Shaping a nanobody against a CwlJ-like hydrolase

The target is a spore germination cell wall hydrolase CwlJ-like protein from Sphingomonadaceae.

Target sequence: MSAETLKVDSAPAPAQVPAIAVEPVSNAVEAEPVLSSLRALVAAEDIEAPLSAEEECLAGAVYFESRNESLEGQHAVADVVINRAESGRFPSSICGVVYQPSQFSFVRGGRMPAINRTSIDWREAVAVARVAMDDDWQSAAPKALFFHATRVSPGWRLKRVATVGNHVFYR

Starting nanobody, numbered sequentially along the chain: EVQLVESGGGLVQAGESLRLSCAASGSVSSISRMGWYRQPPGKQREGVAAISRRGFESYAESVKGRFAISKANAKNTVYLQMNSLRPEDTAVYYCKVKQGAVDYWGQGTQVTVSS

Modelled complex:
């Protein structure tokens, strides 16, 4: 169940060159320290610790855009939001990016929908958001600024970075 | 191995301020999240504030607007500025840092706020 992806006002039709950006192989070369994997990082997060407003916005975006995706796919969505906030081309805060008009279909009337905060999906989204904000994991779609569901064909003229699960990521 | 040393605790009167610091040493590469927890007398330890590697700050509701977390990356040091202190802020305050999937804890520093 993939939500409608981010829109790009000037998105060109991409030349369907397949992303040679193979998903980062499951980090055989990046197993440093040997105690880290994305699952281990997520499992180690203290999700009962206080949430900041920025963390809540990021976790909300992960929850509504990618809760049915792998941890890598959820992390890649989180990374897109952070990349936008840091890029100078989008609002400079995570909440600003998430609430940017016409960017995330789950935002309706400037509001986040109700979240089942006891759900496994929410707890996972919070942990993934924290891992991304800690910069503890390299995204499967590095430097991506846009994504869409694989079932959508937006015709963007952007550089394809990766396909992760049910999302295609671009920069 | 990471070692943490807290300092800056003490006895103050309600309404006063204190600044805690926590310096990390040892194998300090890859420290990401740094933060503060506290254990009030006879109560469970609770999270107070944290700051991520990217600089995002979080706070317990009971301290928002009164406490401010900051860090000096060059010194691997995290600070907690505690303003408008109340007797219920009395606790042992612990620094915590995250390195990968591992948490490291300081020894704790006592903060006592008298009325």
């Amino acid at each position: 169940m993939s939500a409608e992806t981010l829109k790009v006002d000037s998105a060109p039709a991409p030349a369907q060159v397949p992303a040679i950006a193979v998903e980062p192989v499951s980090n055989a070369v990046e197993a440093e320290p040997v105690l880290s994997s994305l699952r281990a990082l997520v499992a180690a997060e203290d999700i009962e610790a206080p949430l900041s407003a920025e963390e809540e916005c990021l976790a909300g975006a992960v929850y509504f855009e990618s809760r049915n995706e792998s941890l890598e796919g959820q992390h890649a969505v989180a990374d897109v939001v952070i990349n936008r906030a840091e890029s100078g081309r989008f609002p400079s805060s995570i909440c600003g990016v998430v609430y940017q008009p016409s960017q995330f279909s789950f935002v309706r009337g400037g509001r986040m929908p109700a979240i089942n905060r006891t759900s496994i999906d929410w707890r996972e989204a919070v942990a993934v958001a924290r891992v991304a904000m800690d910069d503890d994991w390299q995204s499967a779609a590095p430097k991506a600024l846009f994504f869409h569901a694989t079932r959508v064909s937006p015709g963007w003229r952007l550089k394809r970075v990766a396909t992760v699960g049910n999302h295609v990521f671009y920069r | 191995e990471v070692q943490l040393v807290e300092s800056g605790g003490g006895l103050v009167q309600a309404g006063e301020s204190l600044r805690l610091s926590c310096a990390a040493s040892g194998s300090v590469s890859s420290i990401s999240r740094m933060g503060w927890y506290r254990q009030p007398p006879g109560k469970q330890r609770e999270g107070v504030a944290a700051i991520s590697r990217r600089g995002f700050e979080s706070y317990a509701e009971s301290v928002k607007g009164r406490f401010a977390i900051s860090k000096a990356n060059a010194k691997n040091t995290v600070y907690l500025q505690m303003n408008s202190l109340r007797p219920e802020d009395t606790a042992v305050y612990y620094c915590k840092v995250k390195q990968g999937a591992v948490d490291y804890w300081g020894q704790g520093t006592q903060v006592t706020v008298s009325s």

Every structure here, and every rise, fall or tie in binding, is a computational estimate and not a measurement.

What does A101P do in the binder's CDR3?

Prediction: Computed binding goes down. Ala101 grazes the target's Ser36, Ala40, Leu41 and Ala44. Proline sits just as loosely, near Leu35, Leu41 and Ala44, and the binder shifts. Its ring may constrain the loop without improving the fit.

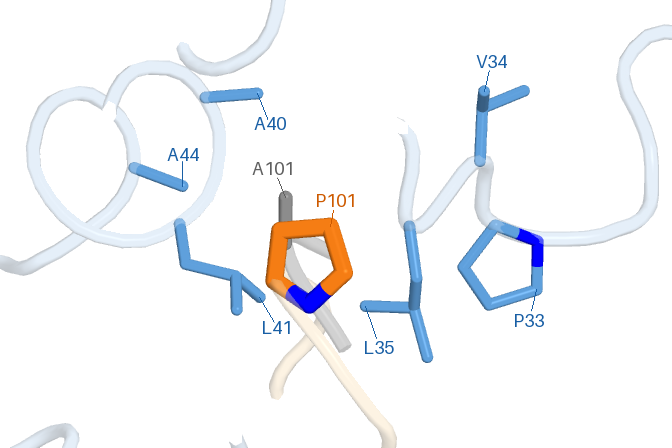
A101P near target Leu35, Ala40, Leu41 and Ala44, with the old side chain gray, the new one orange and target residues blue. Each close-up shows one of several predicted models, with close polar atoms joined by dashes; some don't hold up in repeat predictions, and the text doesn't count them.

Can arginine stand in for lysine in CDR3, as K98R?

Prediction: The variant ranks worse. Lys98 forms salt bridges with the target's Glu45, Asp134 and Asp136. Arginine keeps only the Glu45 bridge and hydrogen-bonds to the backbone of Ala44. The charge is the same, so its placement probably matters.

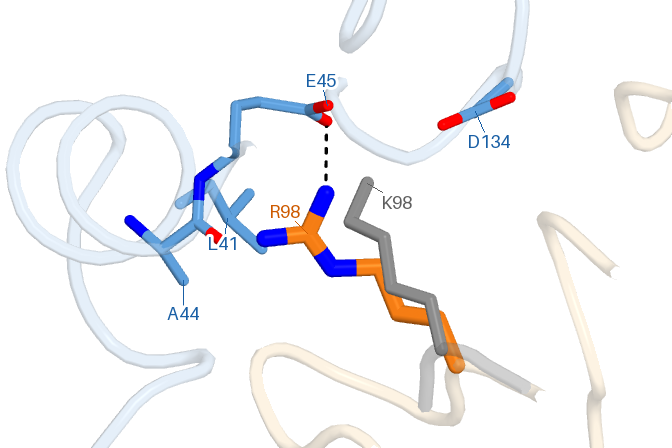
K98R near target Ala44, Glu45 and Asp134, with the old binder laid onto the new pose.

What comes of adding a methyl group in CDR2 with S52T?

Prediction: Predicted affinity decreases. Serine and threonine both only brush the target's Met133 and Asp134. The pose moves, but the contacts do not explain the loss.

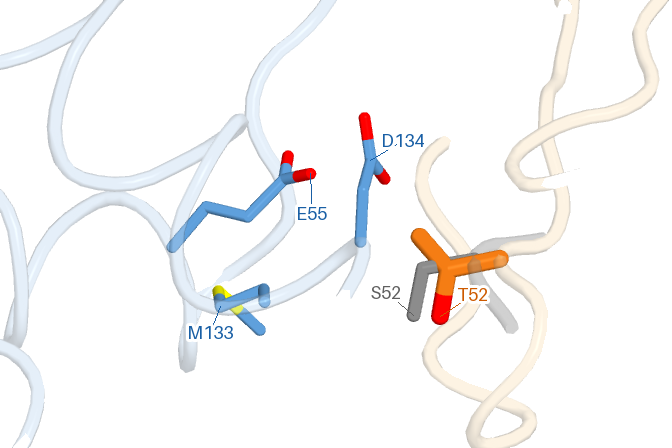
S52T beside target Glu55, Met133 and Asp134.

And adding a hydroxyl in CDR2 with F56Y?

Prediction: Computed binding goes up, and this becomes the current lead. The ring still lies against the target's Ile94 and Met133, though no longer Glu54, and the binder's Ser52 settles against Met133. The gain may come from a snugger fit around that hydrophobic side chain.

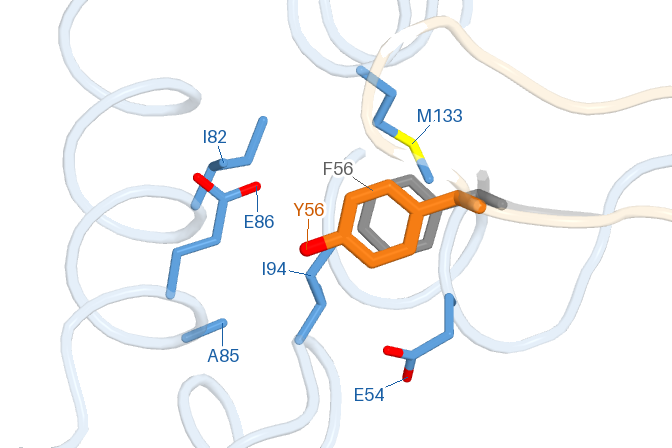
F56Y among target Glu54, Glu86, Ile94 and Met133.

How does S58N fare, further along CDR2?

Prediction: It ranks worse than the current lead. Serine rests against the target's Ser52, and asparagine adds hydrogen bonds to that residue and Glu55. However, the binder shifts: its Arg33 loses a salt bridge to Glu55, and its own Ser52 leaves Met133 and Asp134. These losses plausibly outweigh the new bonds.

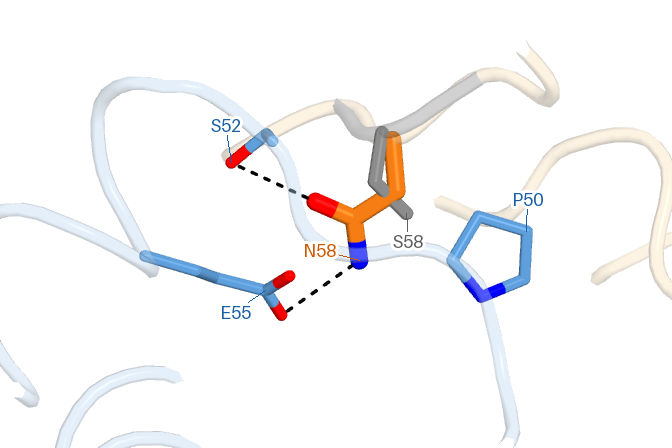
S58N near target Pro50, Ser52 and Glu55, with the old binder laid onto the new pose.

What if R33F puts an aromatic ring in CDR1?

Prediction: Predicted affinity decreases sharply. Arg33 bridges to the target's Glu55 and Asp134, despite lying near the positive Arg130. Phenylalanine cannot form such bridges, which may be why the variant has no reliable modelled placement on the target.

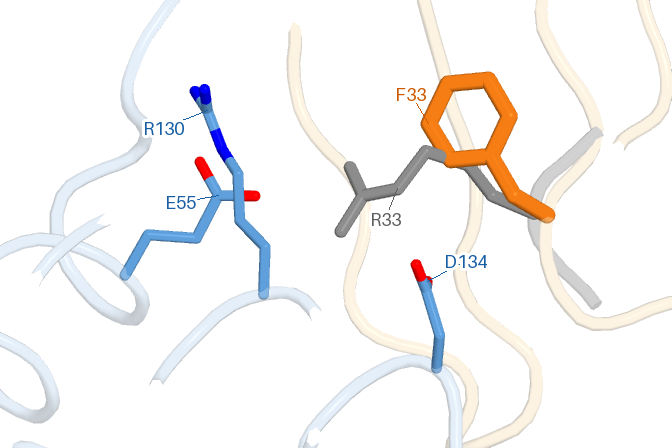
R33F near target Glu55, Arg130 and Asp134, with the variant laid onto the earlier design's pose.

What happens next door with S32Y?

Prediction: Computed binding goes down steeply. Ser32 touches the target's Asp134 and hydrogen-bonds to Asp136. Tyrosine touches both but loses the bond, and in the shifted pose the binder's Arg53 loses its salt bridge to Asp136. The ring seems too bulky here.

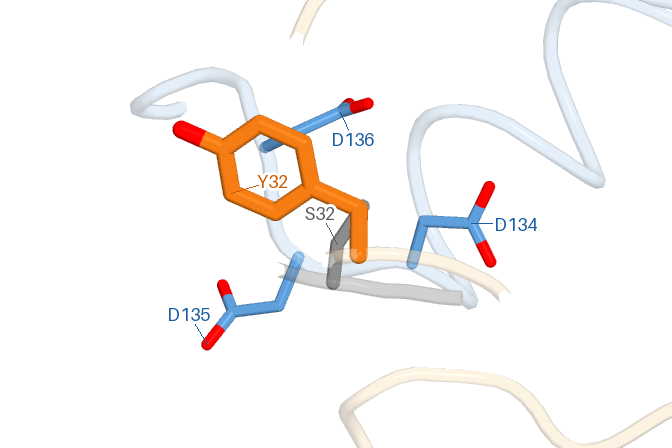
S32Y beside target Asp134, Asp135 and Asp136.

How does trading a charge for a ring in CDR2, R53Y, turn out?

Prediction: The ranking is about the same, so the current lead stays. Arg53 bridges to the target's Asp136 and hydrogen-bonds to the backbone of Asp134 and Asp135. Tyrosine lies against those last two and bonds to Asp134 through its own backbone. The salt bridge appears dispensable.

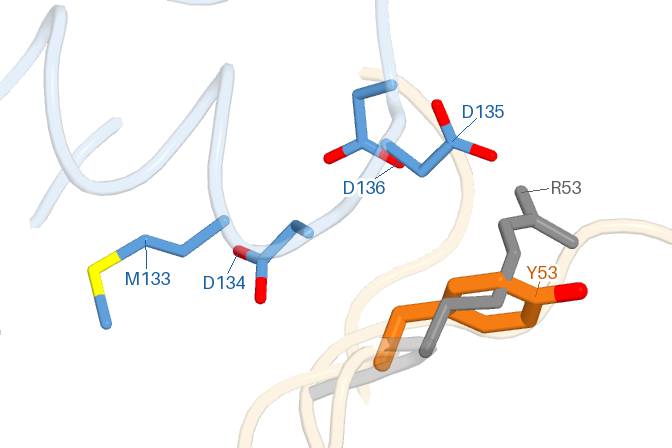
R53Y along the target stretch from Met133 to Asp136.

What if R53G removes that side chain altogether?

Prediction: Predicted affinity increases, and Gly53 is carried forward. Of the contacts at this position, only a backbone hydrogen bond to the target's Asp134 remains. As the pose adjusts, the binder's Arg33 swaps Glu55 for Glu45 and moves away from Arg130. Glycine may allow a seating with less repulsion between like charges.

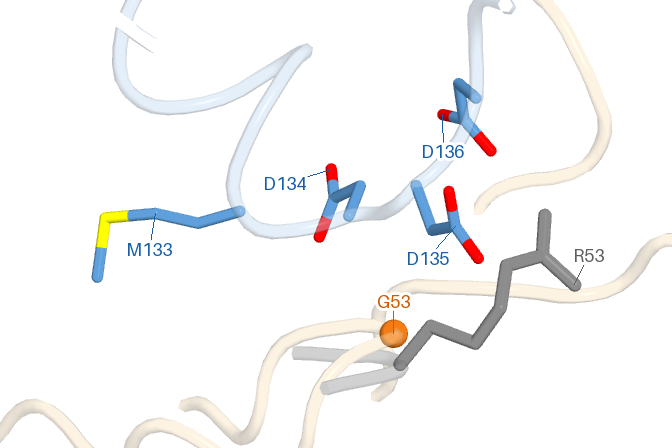
R53G along the target stretch from Met133 to Asp136.

How does the binder respond to S52Y in CDR2?

Prediction: Computed binding is essentially unchanged, and serine stays. The binder's Ser52 now hydrogen-bonds to the backbone of the target's Met133. Tyrosine gives up that bond but reaches Glu55 and Arg130 with new ones, apparently an even trade. Size alone therefore seems not to explain the earlier threonine result.

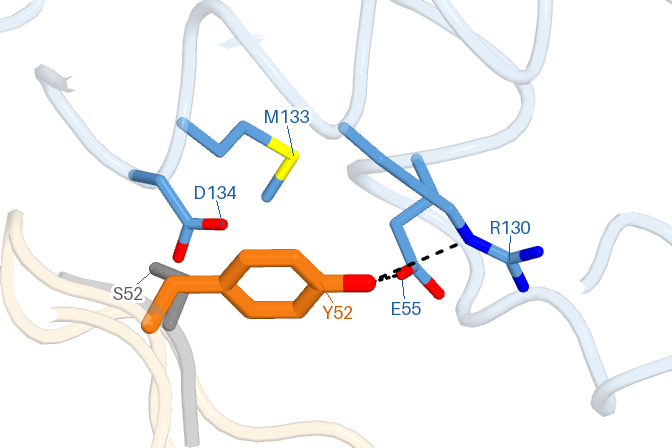
S52Y among target Glu55, Arg130, Met133 and Asp134.

What about an amide in CDR1, with S32N?

Prediction: This step ranks far worse. Asparagine keeps the hydrogen bond to the target's Asp136, yet the binder moves, its Lys98 loses the bridge to Asp134, and its Arg33 returns near Arg130. Together with the tyrosine result, this suggests that position 32 has little spare room.

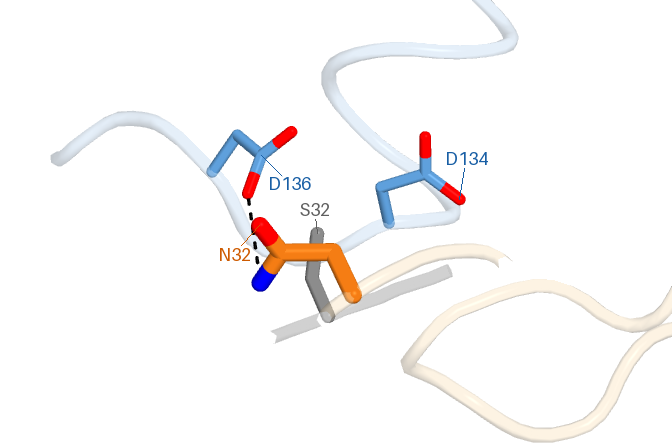
S32N beside target Asp134 and Asp136.

What follows from R54V in CDR2?

Prediction: There is a large decrease in predicted affinity. Arg54 bridges to the target's Asp79, Glu86 and Asp135, lies along Ile82 and Met133, and hydrogen-bonds to the backbone of Ala132. Short, uncharged valine retains a backbone bond to Met133 and touches Asp135, but loses every one of those bridges.

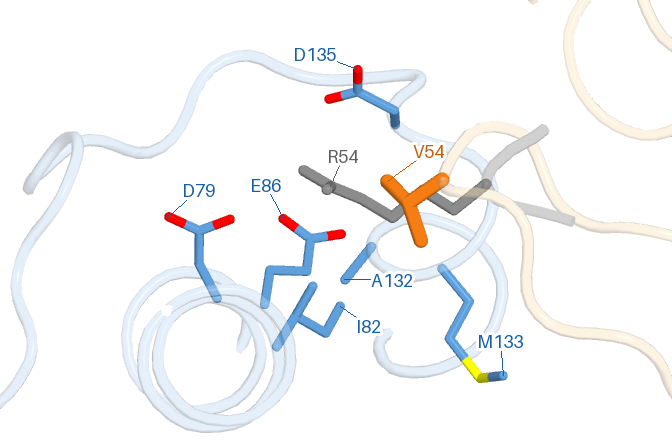
R54V facing target Asp79, Ile82, Glu86, Met133 and Asp135.

Does a polar replacement, R54S, behave differently?

Prediction: Again, computed binding goes far down. Serine hydrogen-bonds to the backbone of the target's Met133 but reaches none of arginine's acidic partners. Both substitutions point to a need for length and positive charge.

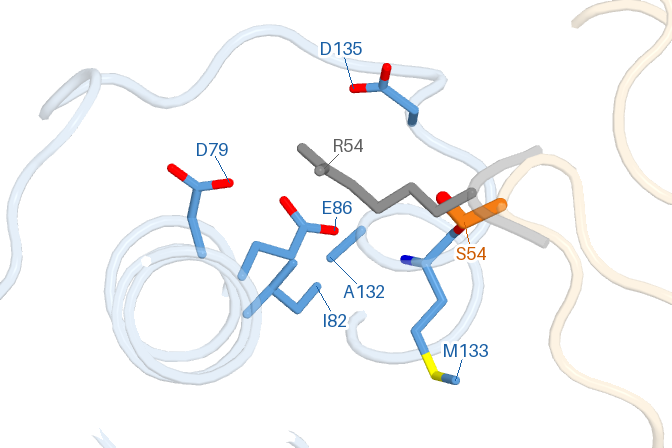
R54S facing target Asp79, Ile82, Glu86, Met133 and Asp135.

What is the effect of Y104E at the end of CDR3?

Prediction: Predicted affinity holds about level, and tyrosine is kept. The pose shifts, but neither residue makes lasting contact with the target, which probably explains the indifference.

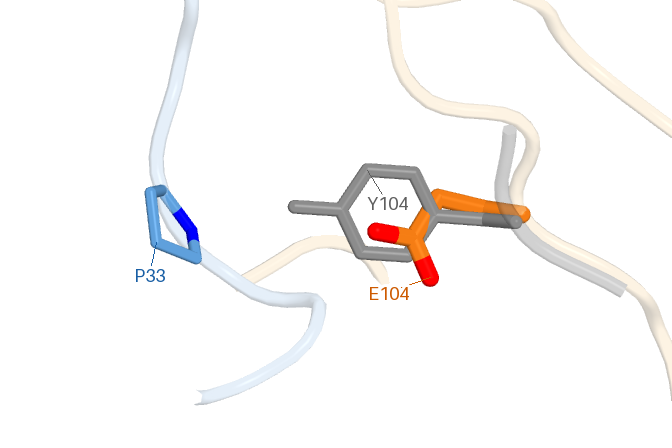
Y104E with target Pro33.

What happens when S30G, S58N and A101V are made together, one in each CDR?

Prediction: The combination ranks better, and all three substitutions enter the current lead. Position 30 has no stable target contact before or after. Ser58 only skims the target's Ser52, whereas Asn58 rests against it and hydrogen-bonds to Glu55 and the backbone of Pro50. Val101 extends alanine's contact with Leu41 to Ala40 and Ala44, a nonpolar helical surface that should suit it.

The pose also shifts, and no single substitution can take the credit. S58N alone ranked worse in an earlier design, so its effect may depend on its surroundings.

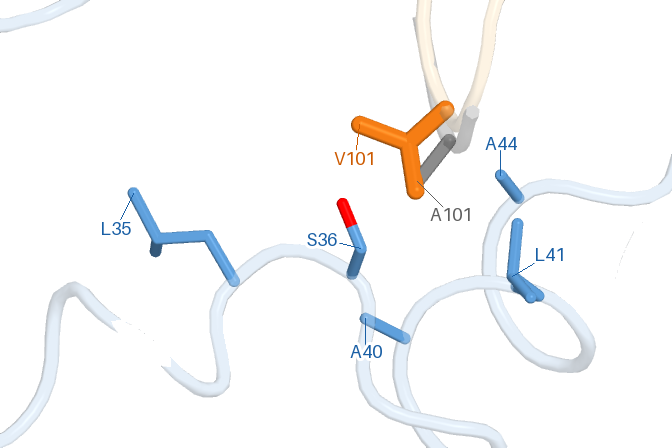
A101V beside target Leu35, Ala40, Leu41 and Ala44.

And what of Y56T, N58S and K98R together?

Prediction: Computed binding goes down by a wide margin. Tyr56 by now hydrogen-bonds to the target's Glu86; threonine loses both that bond and the Ile94 contact, touching Glu54 and Met133. Ser58 drops the bond to Glu55, and Arg98 again forfeits Asp134 and Asp136. The blame cannot be divided, though K98R was also unfavorable alone.

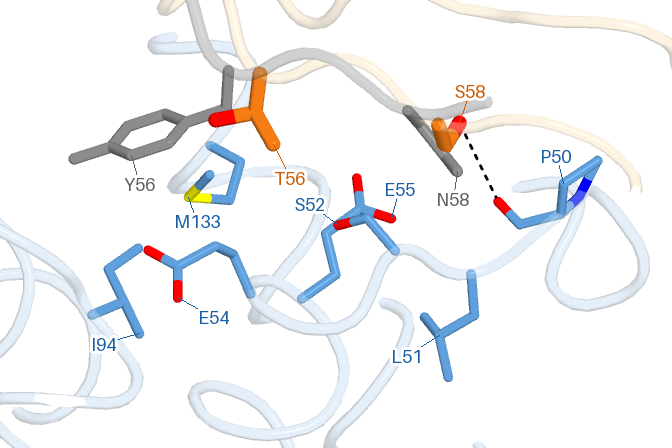
Y56T and N58S near target Pro50, Ser52, Glu54, Glu55, Ile94 and Met133.

How does G53L compare with the current lead?

Prediction: It ranks far worse. Leucine presses against the target's Asp134 and Asp135, but glycine's backbone hydrogen bond to Asp134 disappears, and the binder's Ser52 also loses touch with that residue. Tyrosine was tolerated in place of arginine while making this bond, so backbone positioning may matter more than bulk alone.

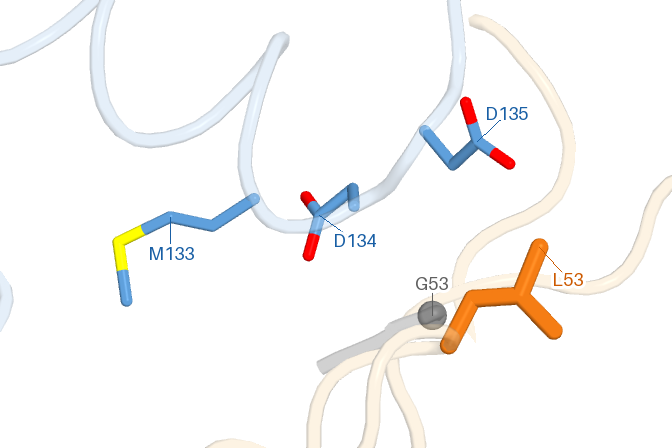
G53L beside target Met133, Asp134 and Asp135.

The best design overall carries S30G, R53G, F56Y, S58N and A101V. It ranks far better than the start, and its interface is predicted with confidence.

Final sequence: EVQLVESGGGLVQAGESLRLSCAASGSVSGISRMGWYRQPPGKQREGVAAISGRGYENYAESVKGRFAISKANAKNTVYLQMNSLRPEDTAVYYCKVKQGVVDYWGQGTQVTVSS

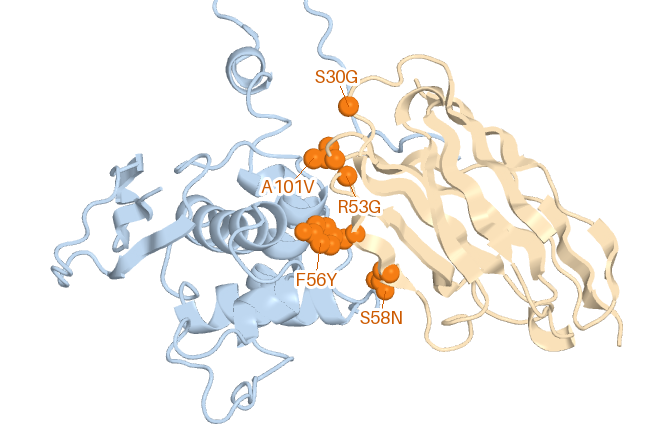
The whole final complex, with the target pale blue, the binder pale orange and side chains that differ from the start as orange spheres.

What, then, does this target want from a binder? The predictions favor well-placed positive charges against its acidic surface: Arg54 for the target's Asp79, Glu86 and Asp135, Arg33 for Glu45 and Asp134, and Lys98 for Glu45, Asp134 and Asp136. Along the target's Met133 to Asp136, they favor small hydrogen-bonding residues, namely the binder's Ser32 and Gly53, with serine or tyrosine at 52. Tyr56 supplies a ring for the target's Ile94 and Met133 and a hydrogen bond to Glu86. Polar Asn58 and nonpolar Val101 complete the interface, though they are supported only as a group with Gly30.

The predictions argue against removing the charge at binder positions 33 or 54, enlarging 32, or placing arginine at 98, threonine at 52, leucine at 53 or proline at 101. They also caution against valuing a new contact without checking which others it displaces.